Target, a type-2 restriction enzyme HphI domain protein from Lachnoanaerobaculum: MDIDNGLLLCPNHDKAFDRGYISFDDNGLIIISDELDDTNRVFLNLRQDMSIKLTDGNREYLKYHRKNIMVINR

Starting design, a 73-residue minibinder: MSEFEAVEDGDVDGLLDAIERYIANNDLSPLKEFLFENFADNLEQIKRQDLSDEERREAVARVKQAALYVANQ

Predicted complex (target, then binder):
């Protein structure tokens, strides 16, 4: 699926993003849902130092994604 | 969870089948379902890689242990 927000992720991480288990902050640094414990993060190849290059086009979508799509524990 | 442990070492298709049956036969939370789908995707990727027999056995064993871990959550 072509992403209108301009984000390019590997297939496994693209699914995690679409399901709300990861997002990115205003600096492009990964945000990982608290529903994923440390072991599950290893299974998904997720590290806290991962980041993306931001564009003007994706910054607004990421703000929406963090508020509305991302899975929050509670 | 003997259904995953019964799969022979290095048997990618067998473990994939066991995972697919587990998803179909259990009422999984969204998180568990997502994780098991990821395990199935990993096994499909293993099938496409040019791995030695030992590398394949190790990769399948890691997925098996991950599946057991998540199933017991």
């Amino acid at each position: 699926m072509d992403i209108d927000n301009g984000l390019l992720l590997c297939p496994n991480h693209d699914k995690a993003f679409d399901r709300g288990y990861i997002s990115f902050d205003d600096n492009g640094l990964i945000i990982i849902s608290d529903e994923l414990d440390d072991t599950n993060r290893v299974f998904l190849n997720l590290r806290q130092d991962m980041s993306i290059k931001l564009t003007d086009g994706n910054r607004e979508y990421l703000k929406y994604h963090r508020k509305n799509i991302m899975v929050i524990n509670r | 969870m003997s259904e995953f442990e019964a799969v022979e070492d290095g048997d990618v298709d067998g473990l994939l089948d066991a995972i697919e049956r587990y998803i179909a036969n259990n009422d999984l939370s969204p998180l568990k379902e997502f994780l098991f789908e990821n395990f199935a995707d990993n096994l499909e990727q293993i099938k496409r890689q040019d791995l030695s027999d030992e590398e394949r056995r190790e990769a399948v064993a890691r997925v098996k242990q991950a599946a057991l871990y998540v199933a017991n959550q």

All structures and binding outcomes here are computational predictions, with no experimental measurement behind them.

The target site has a hydrophobic patch formed by Ala16, Phe43 and Leu44 on helices and Tyr21 on a loop. Basic Lys15 and Arg19 border it, as do the polar Asp37, Thr39 and Asn40.

The binder meets the site with helices 3 and 4. On helix 3, Phe34 nestles among target Lys15, Ala16, Arg19, Tyr21 and Leu44, while Leu31 rests against target Tyr21 and makes a backbone hydrogen bond to it. Binder Leu35 and Asn38 lean on target Leu44, and binder Glu37 and Asp41 form salt bridges with target Arg19 and Lys15, respectively. Target Phe43 is surrounded by binder Phe39 and, from helix 4, Ala66, Tyr69 and Val70.

Each candidate mutates the template, meaning the best binder so far, beginning with the starting design.

## Candidate 1

The binder with Leu35→Met + Asn38→Ser + Gln73→Trp is predicted to underperform the template. Met35 keeps leucine's contacts with target Asn40 and Leu44 and adds Phe43, while the shorter Ser38 only grazes Leu44. At the binder's end, Trp73 lies against target Asn40, where glutamine merely brushed Asp37. Binder Gln45 gains target Pro11, but binder Val70 loses Phe43. These mixed changes do not identify a cause.

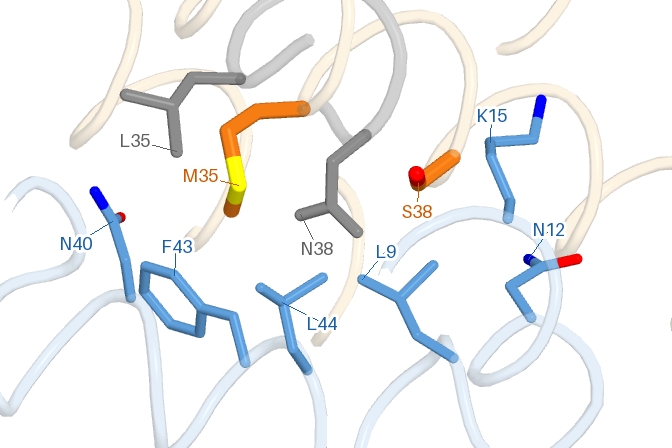
Leu35→Met and Asn38→Ser near target Asn40, Phe43 and Leu44, with old side chains in gray, new ones in orange and target residues in blue. Only one of the repeated predictions is pictured each time, with dashes for its possible hydrogen bonds; the description keeps to bonds found in a majority of the models.

## Candidate 2

Quick pass on Phe34→Gln + Phe39→Val + Asn42→Phe: seems to hurt predicted binding badly. The binder cannot be placed reliably, so its new contacts are unknown. Both phenylalanines that met the hydrophobic patch are gone, and a new ring at position 42, previously at the fringe of target Asn12 and Phe43, apparently cannot compensate.

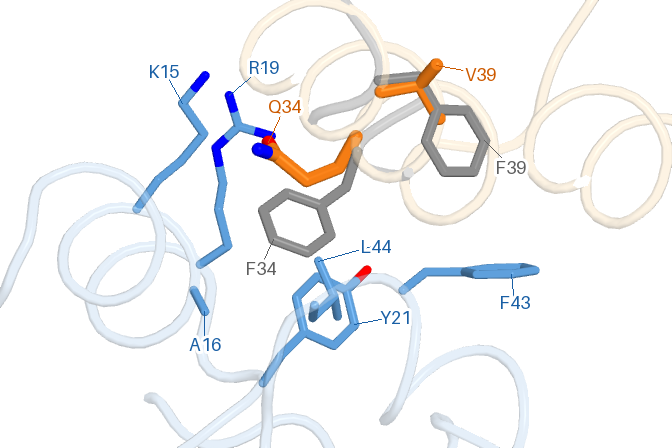
Phe34→Gln and Phe39→Val laid onto the template's pose, with target Tyr21, Phe43 and Leu44.

## Candidate 3

Flag on Pro30→Leu + Leu31→Gln + Phe34→Tyr: large predicted affinity loss. No dependable binding mode emerges. All three positions lie near target Tyr21 in the template, though Pro30 hardly reaches it. Burying a hydroxyl at 34 or making 31 polar could be costly, but the effects cannot be separated.

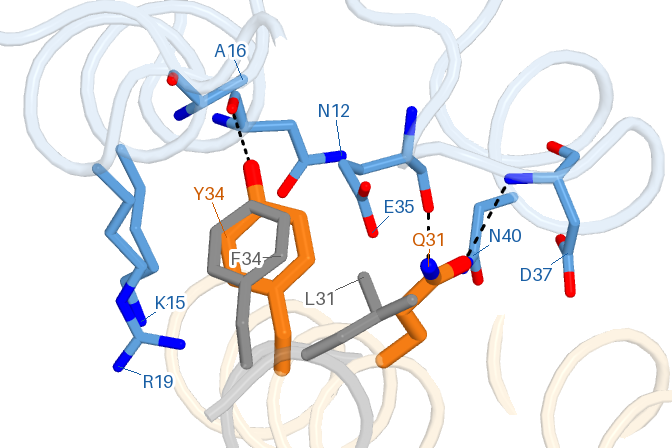
Phe34→Tyr and Leu31→Gln with target Lys15, Ala16, Arg19 and Glu35.

## Candidate 4

The Asn38→Ser variant's computed affinity for the target increases. Asparagine sat against target Leu44, whereas serine only skims Asn12, Lys15 and Leu44. Binder Glu37 now settles against target Lys15 and binder Tyr69 against target Asp37, although binder Val70 leaves Phe43. A smaller residue may let its neighbours seat better. The setback in candidate 1 therefore seems to involve its other mutations. Ser38 joins the template.

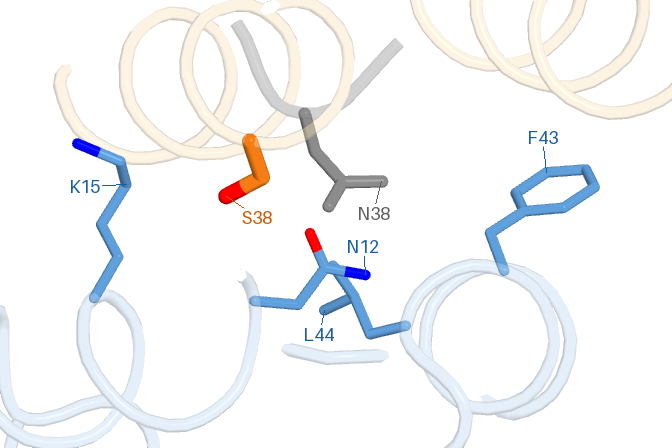
Asn38→Ser with target Asn12, Lys15, Phe43 and Leu44.

## Candidate 5

The binder with Glu37→Asp + Gln65→Thr + Ala66→Arg is expected to bind less well than the template. The shortened acid keeps its salt bridge to target Arg19 but no longer lies along Lys15. On helix 4, Thr65 gives up a faint contact with target Phe43, while Arg66 stays against that residue and hydrogen-bonds to its backbone. Binder Tyr69 loses both its hydrogen bond and its packing with target Asp37, which may outweigh the new bond and the return of binder Val70 to Phe43.

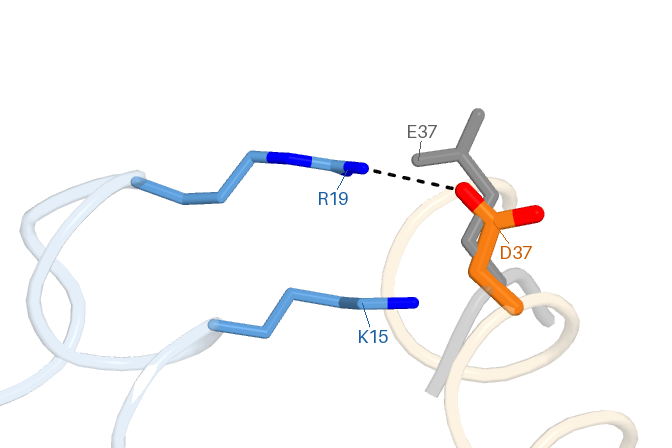
Glu37→Asp with target Lys15 and Arg19.

## Candidate 6

Quick pass on Met1→Pro + Lys64→Arg + Ala66→Val: seems to help modelled binding. Positions 1 and 64 have no lasting target contact before or after. Val66 presents a larger hydrophobic surface than alanine to target Phe43, and binder Asn42 and Val63 also close around that ring. In exchange, binder Tyr69 leaves Phe43 and binder Leu35 leaves target Leu44. A snugger fit around Phe43 is a plausible cause, though valine is not tested alone. All three mutations enter the template.

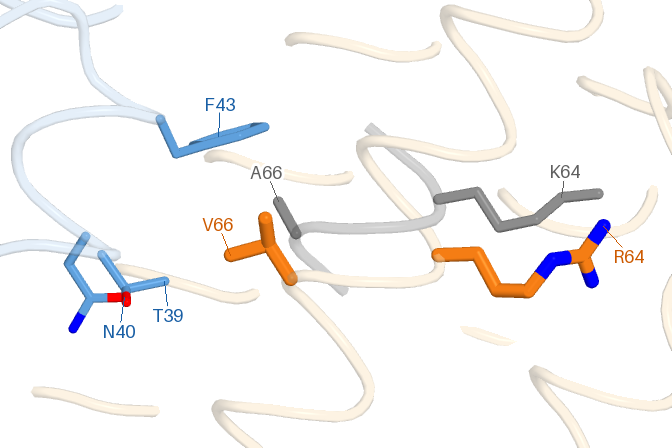
Ala66→Val and Lys64→Arg with target Thr39, Asn40 and Phe43.

## Candidate 7

Flag on Phe34→Asp: steep drop in predicted affinity. The complex no longer has a trustworthy arrangement. The ring had filled the space between target Ala16, Tyr21, Leu44 and the side chains of Lys15 and Arg19. Despite those nearby positive charges, a short carboxylate probably leaves the pocket unfilled and is costly to strip of water.

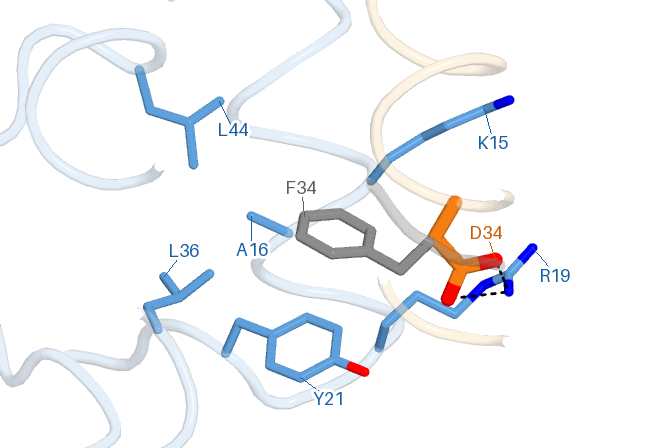
Phe34→Asp among target Lys15, Ala16, Arg19, Tyr21 and Leu44.

## Candidate 8

The Leu31→Phe + Leu35→Val + Gln45→Tyr variant's predicted affinity decreases sharply. In the template, these helix 3 positions meet target Tyr21, Asn40 and, faintly, Pro11. The variant's placement is too uncertain to read contacts from. Crowding by the new rings or valine's weaker preference for helices could contribute.

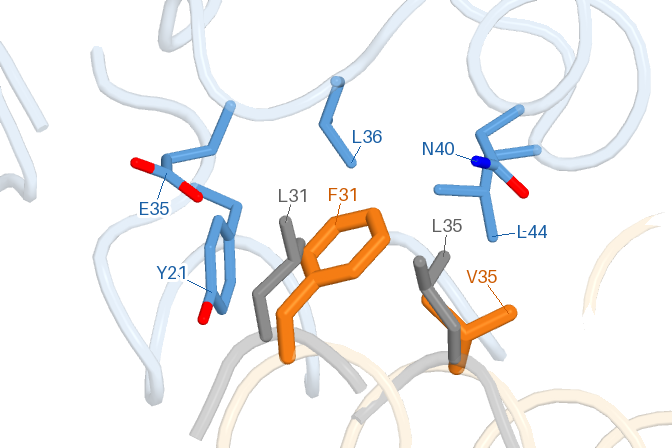
Leu31→Phe and Leu35→Val with target Tyr21, Leu36, Asn40 and Leu44.

## Candidate 9

The binder with Leu31→Arg roughly matches the template in predicted binding. Arg31 keeps the backbone hydrogen bond to target Tyr21 but lies against target Glu35 instead, hydrogen-bonding to that residue's backbone and to Asn40. Binder Gln73 gains a hydrogen bond to target Asp37, and binder Glu37 slips off Lys15. The polar gains may simply offset the lost packing. The template keeps Leu31.

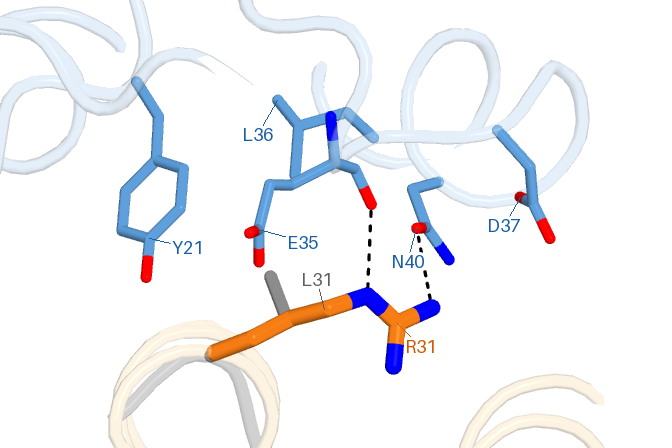
Leu31→Arg with target Tyr21, Glu35 and Asn40.

## Candidate 10

Quick pass on Gln45→Thr: seems binding-neutral in the prediction. Glutamine only brushed target Pro11, and threonine has no persistent partner, which suggests a peripheral position. Binder Glu37 again loses its contact with target Lys15 at little apparent cost. Gln45 stays.

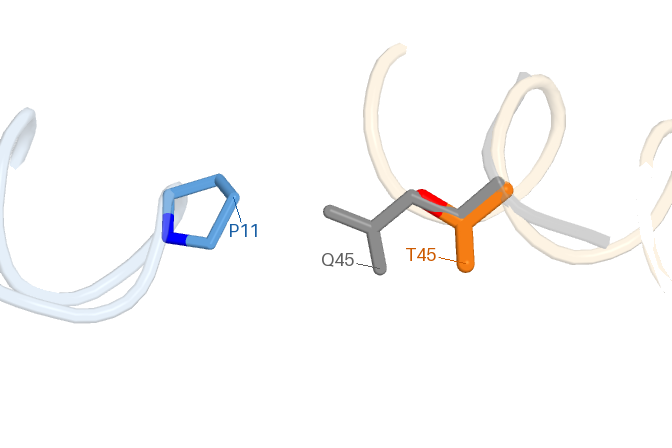
Gln45→Thr with target Pro11.

## Candidate 11

Flag on Phe34→Ile: major loss of computed affinity. Isoleucine still touches target Lys15, Ala16 and Tyr21, but misses Arg19 and Leu44. The salt bridges from binder Glu37 and Asp41 disappear, along with Leu31's backbone hydrogen bond. New contacts from binder Leu31, Glu33 and Leu35 to target Leu36, Arg19 and Phe43, respectively, do not compensate. Hydrophobicity alone seems insufficient here, and the ring's shape may hold helix 3 in register.

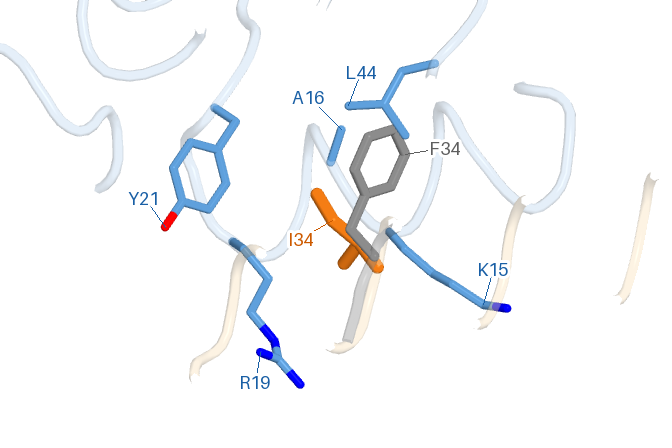
Phe34→Ile with target Lys15, Arg19, Tyr21 and Leu44, the old binder laid onto the new pose.

## Candidate 12

The Phe39→Arg variant's modelled affinity falls a long way. Phenylalanine pressed against target Phe43, whereas arginine makes only glancing contact with Phe43 and Leu44. Binder Asn42 and Val63 also lose Phe43, and binder Tyr69 no longer rests on target Asp37. Phe39 thus appears to organize the nonpolar cradle for the target's ring, a role poorly suited to a flexible, charged side chain.

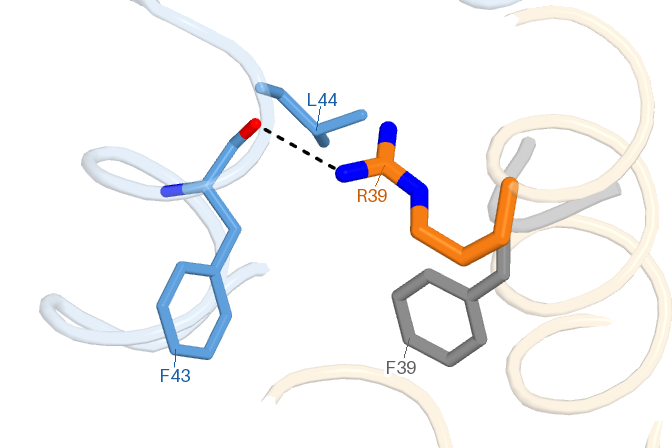
Phe39→Arg with target Phe43 and Leu44.

## Candidate 13

The binder with Glu37→Asp is predicted to perform about as well as the template. Both acids lie against target Lys15 and form a salt bridge with Arg19, so either length seems to serve. This hints that the helix 4 mutations were the trouble in candidate 5, although the template has changed since then. Glu37 is retained.

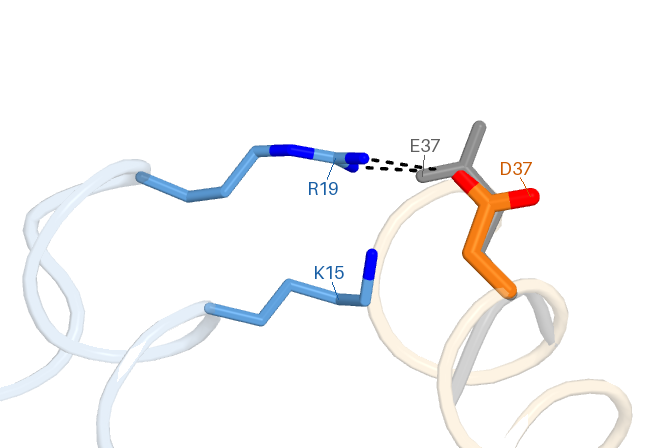
Glu37→Asp beside target Lys15 and Arg19.

## Candidate 14

Quick pass on Phe34→Met + Arg62→Leu + Val70→Gln: seems to weaken predicted binding greatly. Met34 reaches target Lys15, Arg19 and Tyr21 but loses Ala16 and Leu44. Leu62 drops arginine's slight contact with target Phe43, and Gln70, like valine, scarcely meets target Asn40. Binder Val63 also comes away from Phe43. An underfilled pocket at 34 would agree with the isoleucine result, though the other mutations may share the blame.

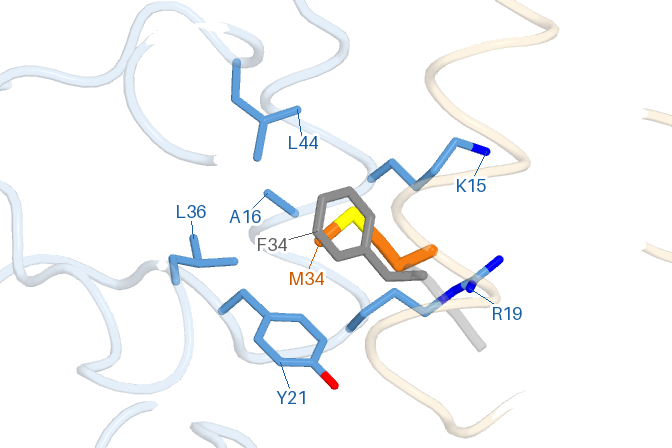
Phe34→Met among target Lys15, Ala16, Arg19, Tyr21 and Leu44.

## Candidate 15

Flag on Leu35→Ala + Glu37→Gln + Tyr69→Asn: a large affinity loss is predicted. No convincing bound structure results. The mutations trim the side chain that met target Asn40, neutralize the partner of target Arg19, and remove the ring that lay on target Asp37 and Thr39. Any or all of these could matter.

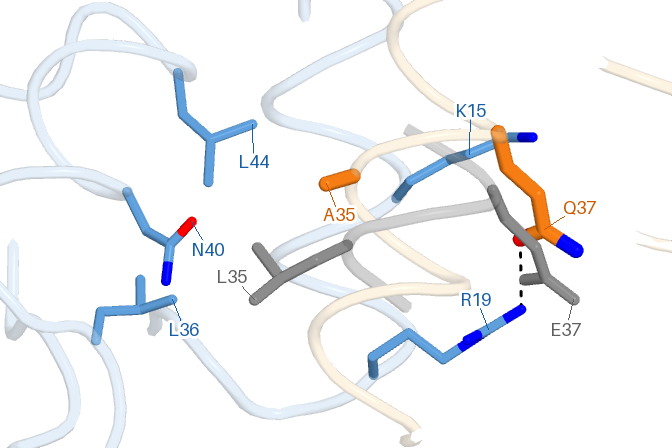
Glu37→Gln and Leu35→Ala with target Lys15, Arg19, Asn40 and Leu44.

## Candidate 16

The Phe39→Glu + Asn42→Gln + Val63→Thr variant's expected affinity decreases severely. Its position on the target is unresolved. All three original side chains touched target Phe43, so added charge and polarity probably spoil that ring's cradle, in line with the result for arginine at 39.

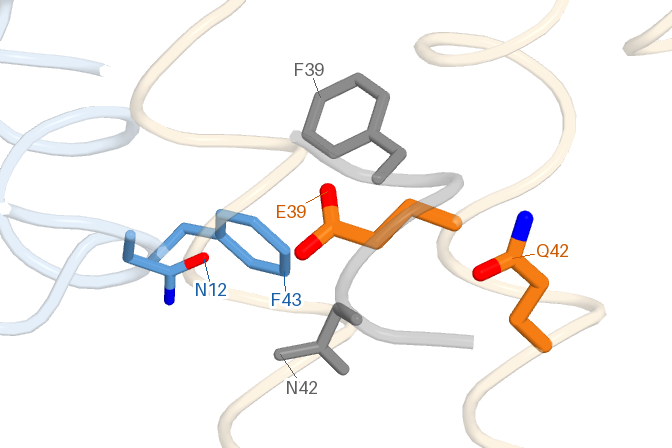
Asn42→Gln and Phe39→Glu laid onto the template's pose, with target Asn12 and Phe43.

## Final design

The best design overall is candidate 6: PSEFEAVEDGDVDGLLDAIERYIANNDLSPLKEFLFESFADNLEQIKRQDLSDEERREAVARVRQVALYVANQ

It carries Met1→Pro + Asn38→Ser + Lys64→Arg + Ala66→Val. It is predicted to bind far better than the starting design, and its interface is modelled with confidence.

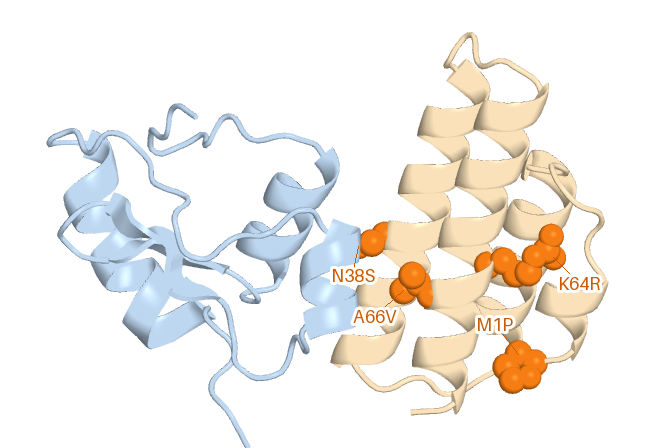
The final complex, with the target in pale blue, the binder in pale orange and side chains that differ from the start as orange spheres.

## What this target wants

The predictions favor two aromatic anchors, one from each partner. Binder Phe34 fills the pocket lined by target Lys15, Ala16, Arg19, Tyr21 and Leu44. Target Phe43, in turn, sits in a largely nonpolar cradle of binder Phe39, Asn42, Val63 and Val66.

Around these, the predictions prefer a small serine to asparagine at binder position 38, and accept either acid at 37 opposite target Arg19. The best design also keeps Asp41 paired with target Lys15, Leu35 against target Asn40, and Tyr69 hydrogen-bonded to target Asp37, though none is tested alone. Binder position 31 tolerates leucine or arginine, and 45 glutamine or threonine.

The main thing to avoid is replacing Phe34: aspartate and isoleucine each greatly weaken predicted binding, and combinations containing glutamine, tyrosine or methionine there also fare very poorly. Charge at binder position 39 is likewise disfavored. Extra hydrogen bonds at the rim bring no predicted gain in the candidates that give up existing packing to make them.